Designing a minibinder against an archaeal glycine cleavage H protein

The site posed a problem of mixed chemistry: a helix with exposed nonpolar side chains lay beside loops bearing aromatic rings, positive charges and polar backbone groups. A binder had to cover the greasy surface while compensating any polar group it cut off from water. The target was the probable glycine cleavage system H protein from Candidatus Bathyarchaeota archaeon, and the binder was a 64-residue, three-helix protein. All structures and binding outcomes here were computed, and none was measured.

Target sequence: MKVNGYEVCDGLYYIEQHSWVKIEGETCKVGVTDYFQKMVRGWAFRKPTDIVYVGLPQVGLKARKGDPIASIESAKAVSDMHTPLSGEVMEVNIELLDNPGVIGESPYEKGWVAIIKPSHLEDEVKNLMTAEGYKKHLESLIDIKNQEYTEMLKKVGLQN

Starting binder: MSKEFIARLAQFLLEVKSDMDSSPDFSEADRDAAKDEVRRMLKDQGMPPGDAERIIAAIFAFLQ

Predicted structure:
């Protein structure tokens, strides 16, 4: 599904910090959302910049929910990816070392960042958003960002 | 103007401003391209050219 041009993938869980989680048995695959990668790339009317570097976590890292575990970089910005779940990093997507741009091309599939063995899944899954919940979060976030501009547009004479 | 059109235009302008603020190489040609896109959007809504130019000038004075 799409929200103001940002893709949201069904069947995933999300956090406010724009990470997604796919729960697959005893492990979880995690990555960044379409909104996240577009913000890092400086998505605008001009062609956005590429993702040029990914700082991956070390395999074996034990992280708490909300910890930064990766960094995603373009010419315009660097942002941390926060883990949605507490656990141990079991695997990282080493393709991102040679081809970081795949995050912009396929954030929900080929652009996965890490596989985590969660340590507190039952308790922590309650705090994850569904795709519909994340869609509503994005709509609210976008509305707040646009408010200044919609008010200005009314003042210059654009009203319904 | 519909609420949907106003939201689309507001979002576009926010994106233009974000690009201006984050890109040291944002040029006069880029600024003119942004104005052209707004002109196209307003024309698609049936706005007369003279009115569109006044609105564009006011918008871009606000951005900068």
């Amino acid at each position: 599904m799409k929200v103001n041009g940002y893709e949201v993938c069904d069947g995933l869980y999300y956090i406010e910090q724009h990470s997604w989680v796919k729960i697959e048995g005893e492990t979880c695959k995690v990555g960044v959302t379409d909104y996240f990668q577009k913000m890092v790339r400086g998505w605008a009317f001009r062609k956005p910049t590429d993702i040029v570097y990914v700082g991956l976590p070390q395999v074996g890292l034990k992280a708490r929910k909300g910890d930064p575990i990766a960094s995603i970089e373009s010419a315009k910005a660097v942002s941390d990816m926060h883990t949605p779940l507490s656990g141990e990093v079991m695997e990282v997507n080493i393709e991102l070392l040679d081809n970081p741009g795949v995050i912009g091309e396929s954030p929900y599939e080929k652009g996965w960042v890490a596989i985590i063995k969660p340590s507190h899944l039952e308790d922590e899954v309650k705090n994850l958003m569904t795709a519909e919940g994340y869609k509503k979060h994005l709509e609210s976030l976008i509305d707040i960002k646009n408010q200044e501009y919609t008010e200005m547009l009314k003042k210059v004479g654009l009203q319904n | 103007m519909s609420k949907e059109f106003i939201a689309r235009l507001a979002q576009f302008l926010l994106e233009v401003k974000s690009d201006m603020d984050s890109s040291p190489d944002f040029s006069e040609a880029d600024r003119d391209a942004a104005k052209d896109e707004v002109r196209r959007m307003l024309k698609d809504q049936g706005m007369p050219p003279g009115d569109a130019e006044r609105i564009i000038a006011a918008i871009f004075a606000f951005l900068q």

Each round mutated the current lead, initially the starting binder. Residues belong to the binder unless marked as the target's.

1. With lysine in place of Ile59, predicted binding was far weaker. Ile59, on helix 3, had rested against target Met152 and Leu153, and the variant could not be placed reliably. Burying a charge in that nonpolar patch was probably too costly.

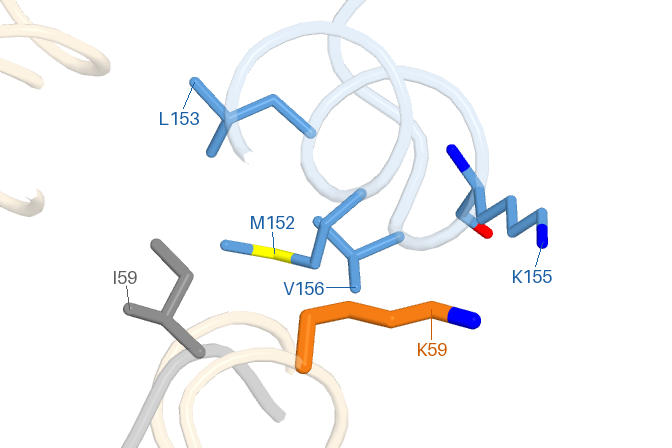
Lysine (orange) in place of Ile59 (gray), overlaid on the earlier pose, with target Met152, Leu153, Lys155 and Val156 (blue). The close-ups each come from a single predicted structure, whose polar contacts are dashed; some don't hold up in repeat predictions, and the text doesn't count them.

2. Serine in place of Leu14, aspartate in place of Ser18, leucine in place of Ala33 and tyrosine in place of Phe62 were together predicted to stabilize the complex. On helix 1, Ser14 kept target Tyr149 but released target Lys145, which formed a salt bridge with Asp18. Tyr62 retained the ring packing and added a hydrogen bond to target Glu148. These polar gains may have outweighed losses such as position 33's contact with target Phe45, though no mutation was tested alone. This became the current lead.

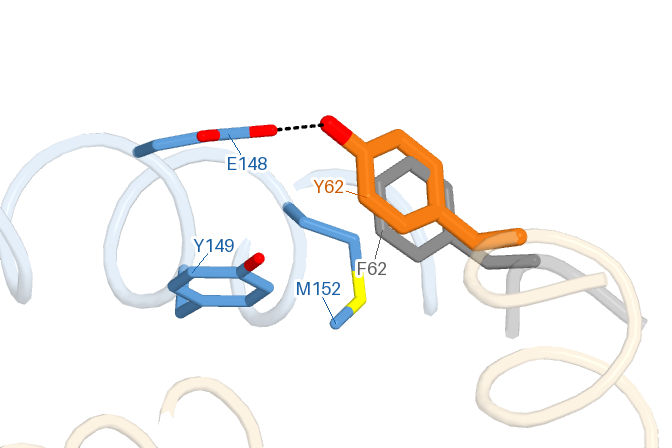
Tyrosine in place of Phe62, with target Glu148, Tyr149 and Met152.

3. Aspartate in place of Ser23 left predicted binding about the same and was not kept. The loop serine had only grazed target Arg46 and Lys76, whereas aspartate formed a salt bridge with that arginine. Exposed ion pairs often gain little over hydration, and Lys17 also lost contact with target Tyr149.

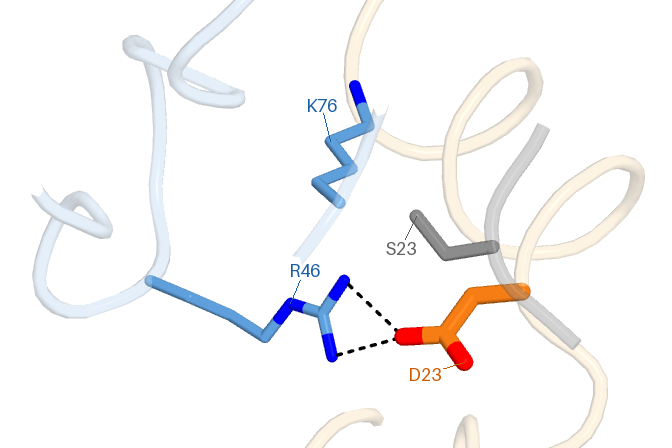
Aspartate in place of Ser23, with target Arg46 and Lys76.

4. Leucine in place of Phe26 was about level by the score, so the current lead stayed. This loop position still touched target Phe45 but left target Arg46, which also lost its salt bridge to Asp19. Those arginine contacts seemed dispensable.

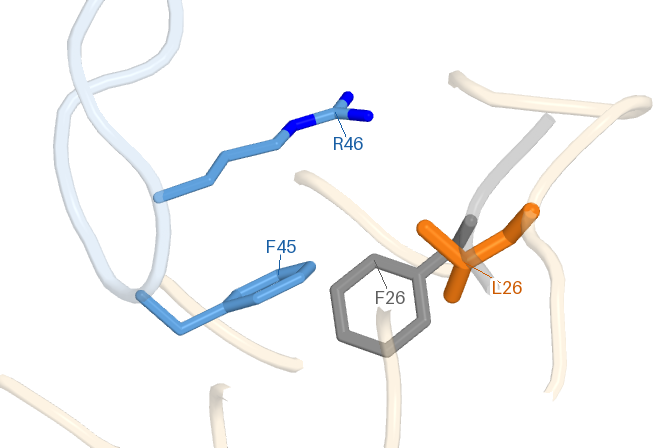
Leucine in place of Phe26, with target Phe45 and Arg46.

5. Alanine in place of Ser23, isoleucine in place of Phe26 and serine in place of Asp30 made predicted binding stronger, and all were carried forward. Ala23 and Ile26 made no steady contact, while Ser30, on helix 2, traded a salt bridge with target Arg46 for packing on target Phe45. Asp19 also left that arginine and settled against target Gly42 and Lys76, so the benefit may have been indirect.

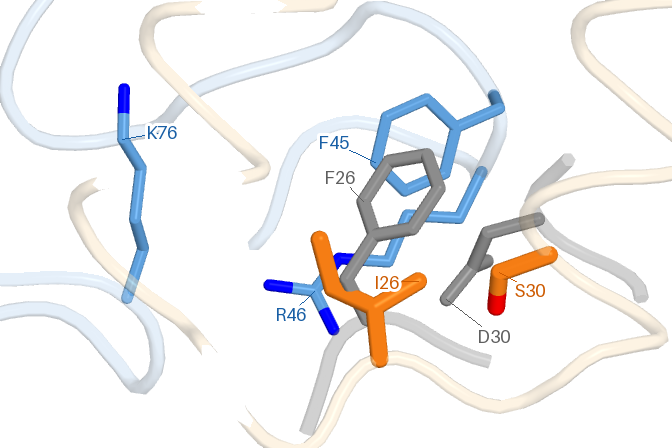
Serine in place of Asp30 and isoleucine in place of Phe26, with target Phe45, Arg46 and Lys76.

6. Aspartate in place of Ser2, histidine in place of Ile6, glutamate in place of Asp19 and glutamate in place of Ala34 were far inferior by the score. No dependable binding geometry emerged. Ile6 had packed on target Leu158, and Asp19 had hydrogen-bonded to the backbone of target Trp43 and Ala44 while pairing with target Lys76. Disturbing either could have been responsible.

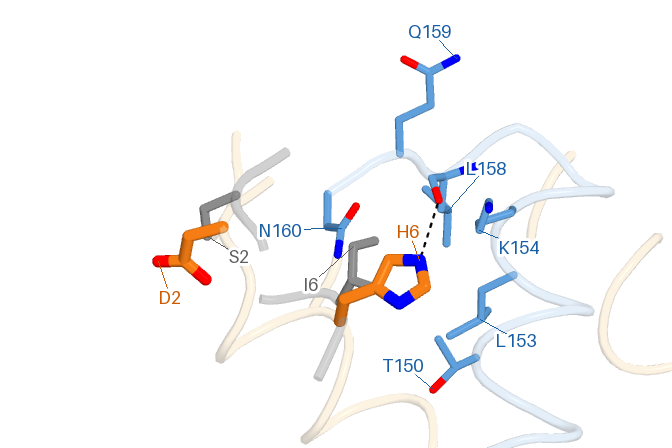
Histidine in place of Ile6 and aspartate in place of Ser2, with target Leu153, Leu158 and Asn160.

7. Serine in place of Gln11, leucine in place of Val16 and tyrosine in place of Asp19 were predicted to destabilize the complex greatly. The variant's placement was uncertain. Serine was perhaps too short to reproduce Gln11's hydrogen bonds to target Asn4, and tyrosine lacked the charge and compactness that had suited Asp19 to the target loop.

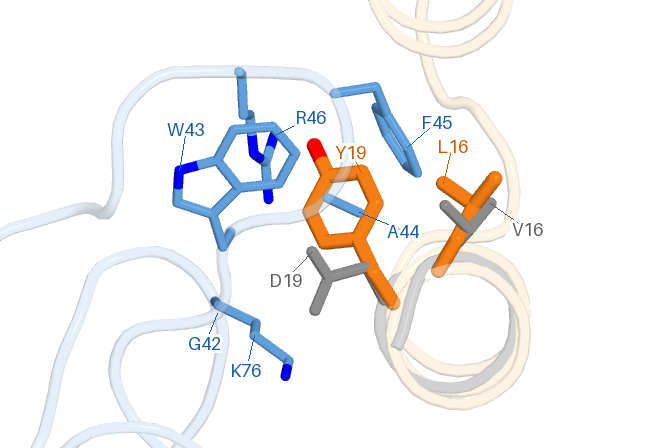
Tyrosine in place of Asp19 and leucine in place of Val16, overlaid on the earlier pose, with target Gly42 through Arg46 and Lys76.

8. Valine in place of Phe12, arginine in place of Ser14 and histidine in place of Lys17 hardly changed predicted binding and were set aside. Arg14 and His17 gained hydrogen bonds to target Asn146 and Tyr149, respectively. However, position 12 lost target Ala44, and Ala10, Gln11 and Leu13 each lost packing on the target helix, possibly cancelling the gains.

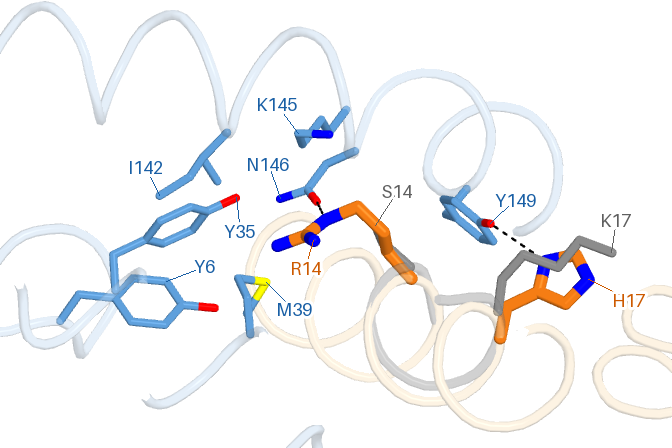
Arginine in place of Ser14 and histidine in place of Lys17, with target Lys145, Asn146 and Tyr149.

9. With threonine in place of Lys3, glutamine in place of Ser14, phenylalanine in place of Ile55 and tyrosine in place of Ala58, predicted binding was much weaker. No trustworthy pose was found. Ile55 and Ala58 had both fitted against target Val156, so aromatic rings may have overcrowded that spot, although the other mutations could have contributed.

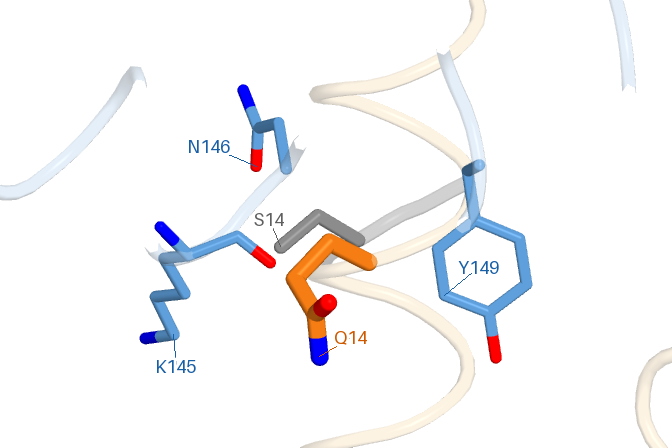
Glutamine in place of Ser14, with target Lys145, Asn146 and Tyr149.

10. Glutamate in place of Arg31 was roughly neutral by the score and was not adopted. Neither side chain at this helix 2 position steadily touched the target, which probably explained why reversing the charge mattered so little.

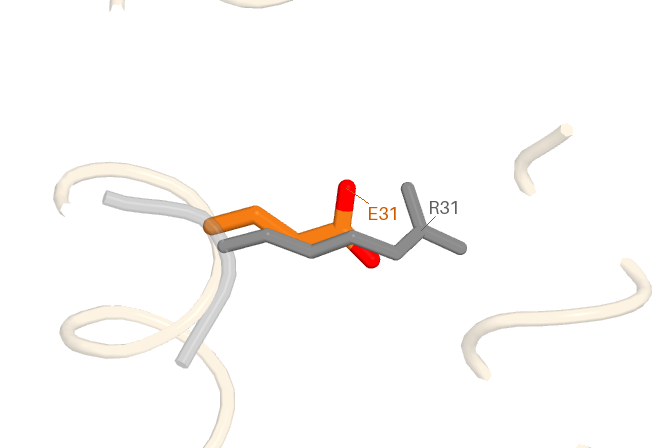
Glutamate in place of Arg31, with no target residue near enough to draw.

11. Glutamate in place of Lys3, glutamate in place of Asp19, aspartate in place of Ser30 and phenylalanine in place of Tyr62 were predicted to destabilize the complex. Glu19 and Asp30 both paired with target Arg46, but position 19 lost its bonds to the target backbone and target Lys76. Phe62 could not hydrogen-bond to target Glu148, and Glu3 scarcely reached target Asn160. The new salt bridges apparently did not repay these losses.

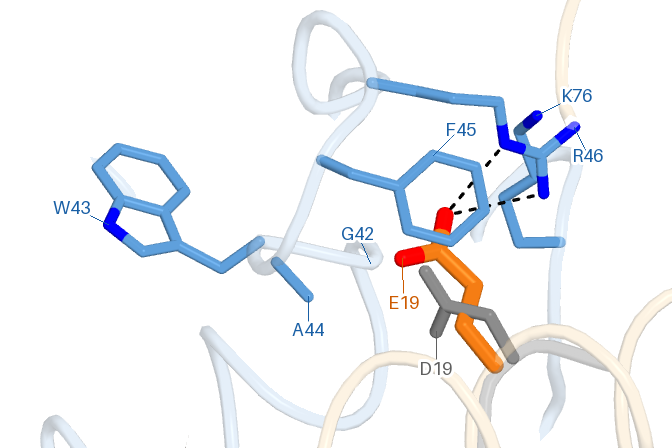
Glutamate in place of Asp19, with target Gly42 through Arg46 and Lys76.

12. Arginine in place of Gln11 made predicted binding far weaker. Glutamine had hydrogen-bonded to both the backbone and side chain of target Asn4 and leaned on target Asn146, whereas arginine merely brushed the latter. An amide both donates and accepts hydrogen bonds, a role the longer, donor-only arginine side chain probably could not fill.

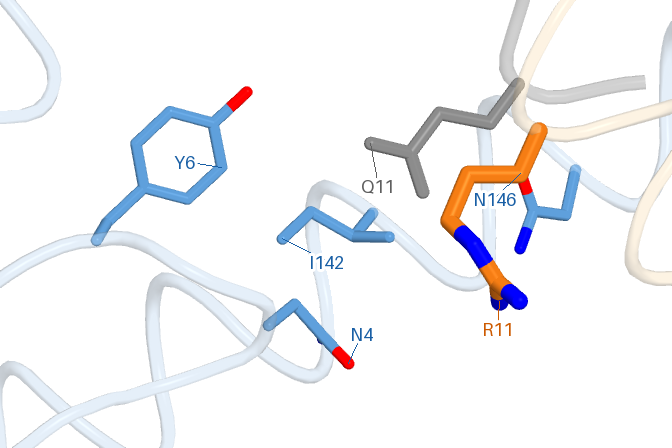
Arginine in place of Gln11, with target Asn4, Tyr6, Ile142 and Asn146.

13. Isoleucine in place of Phe12 was far superior by the score and became the current lead. Phenylalanine had touched target Trp43 and Ala44, while isoleucine touched only the tryptophan. Glu37 now packed on that ring too, and Asp18 switched its salt bridge from target Lys145 to target Lys76. Isoleucine may have seated the tryptophan better between helices 1 and 2. Valine had brought no net gain in round 8, perhaps because it was smaller or was offset by its companion mutations.

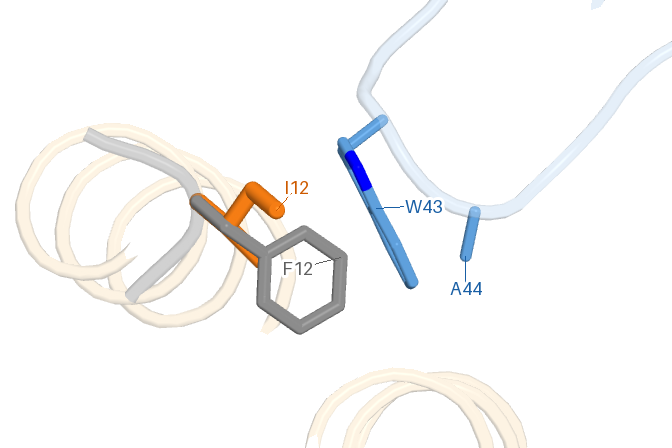
Isoleucine in place of Phe12, with target Trp43 and Ala44.

14. Isoleucine in place of Met1, glycine in place of Glu15, asparagine in place of Asp18 and methionine in place of Leu42 left predicted binding much weaker. Glycine, a poor helix former, removed a hydrogen bond to target Tyr6, and Asn18 reduced the salt bridge with target Lys76 to a hydrogen bond. Positions 1 and 42 both loosened from target Leu158. Any of these could have mattered.

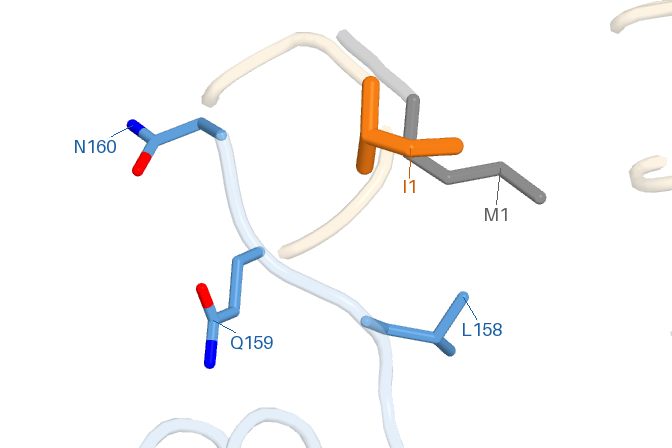
Isoleucine in place of Met1, with target Leu158, Gln159 and Asn160.

15. Proline in place of Met1, lysine in place of Ile59 and asparagine in place of Gln64 were predicted to destabilize the complex severely. The binder shifted, position 59 left target Met152 and Leu153, and positions 1 and 6 left target Leu158. Round 1 suggested that the lysine alone could account for the decline.

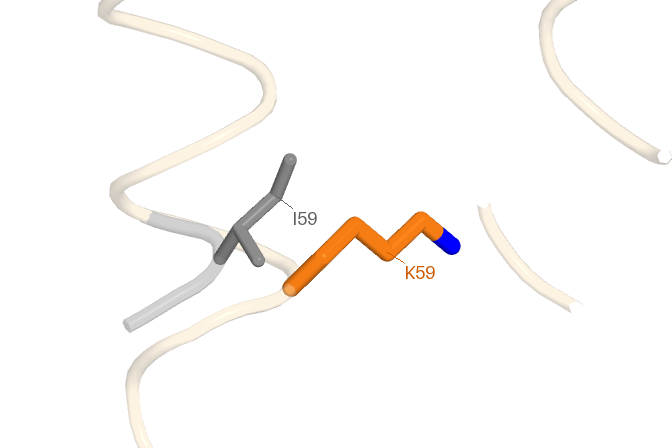
Lysine in place of Ile59, with the old binder overlaid on the new pose and no target residue near enough to draw.

16. Glutamate in place of Lys3, serine in place of Ala7, glutamine in place of Glu37 and glutamate in place of Ile55 were far inferior by the score. Contacts at positions 7 and 37 were unchanged, while Glu3 lost target Asn160. Glu55 only skimmed target Val156 and Leu158, and Leu42, Ala58 and Ile59 also lost packing. A charge on this nonpolar patch was a likely, though unisolated, cause.

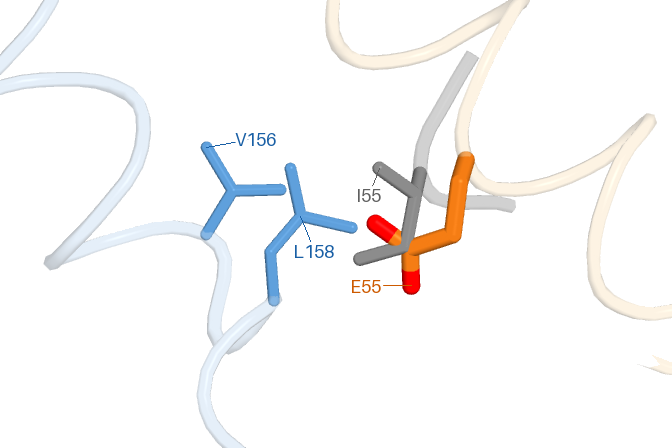
Glutamate in place of Ile55, with target Val156 and Leu158.

The best design came from round 13 and combined the mutations of rounds 2, 5 and 13. Its predicted binding was far stronger than the starting binder's, and its interface was modelled with confidence.

Final binder: MSKEFIARLAQILSEVKDDMDSAPDISEASRDLAKDEVRRMLKDQGMPPGDAERIIAAIFAYLQ

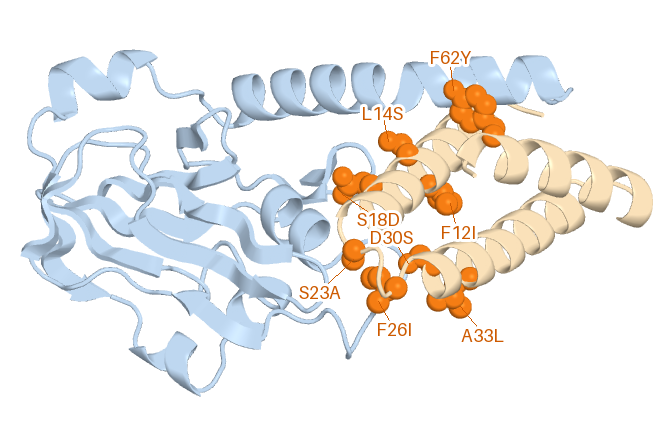
The final complex, with the target pale blue, the binder pale orange and side chains that differ from the start as orange spheres.

The predictions favored nonpolar side chains at binder positions 6, 9, 13, 42, 55, 58 and 59, covering target Met152, Leu153, Val156 and Leu158, and isoleucine at position 12 against target Trp43. Around these they favored well-matched polar groups: the Gln11 amide for target Asn4 and, on evidence from combined mutations only, the short Asp19 carboxylate for the target loop backbone, Asp18 for target Lys76, Glu15 for target Tyr6 and Tyr62 for target Glu148. They disfavored lysine at 59, arginine at 11 and, less certainly, charge at 55, aromatic bulk at 55 and 58, and longer side chains at 19. Extra salt bridges to target Arg46 brought no predicted advantage.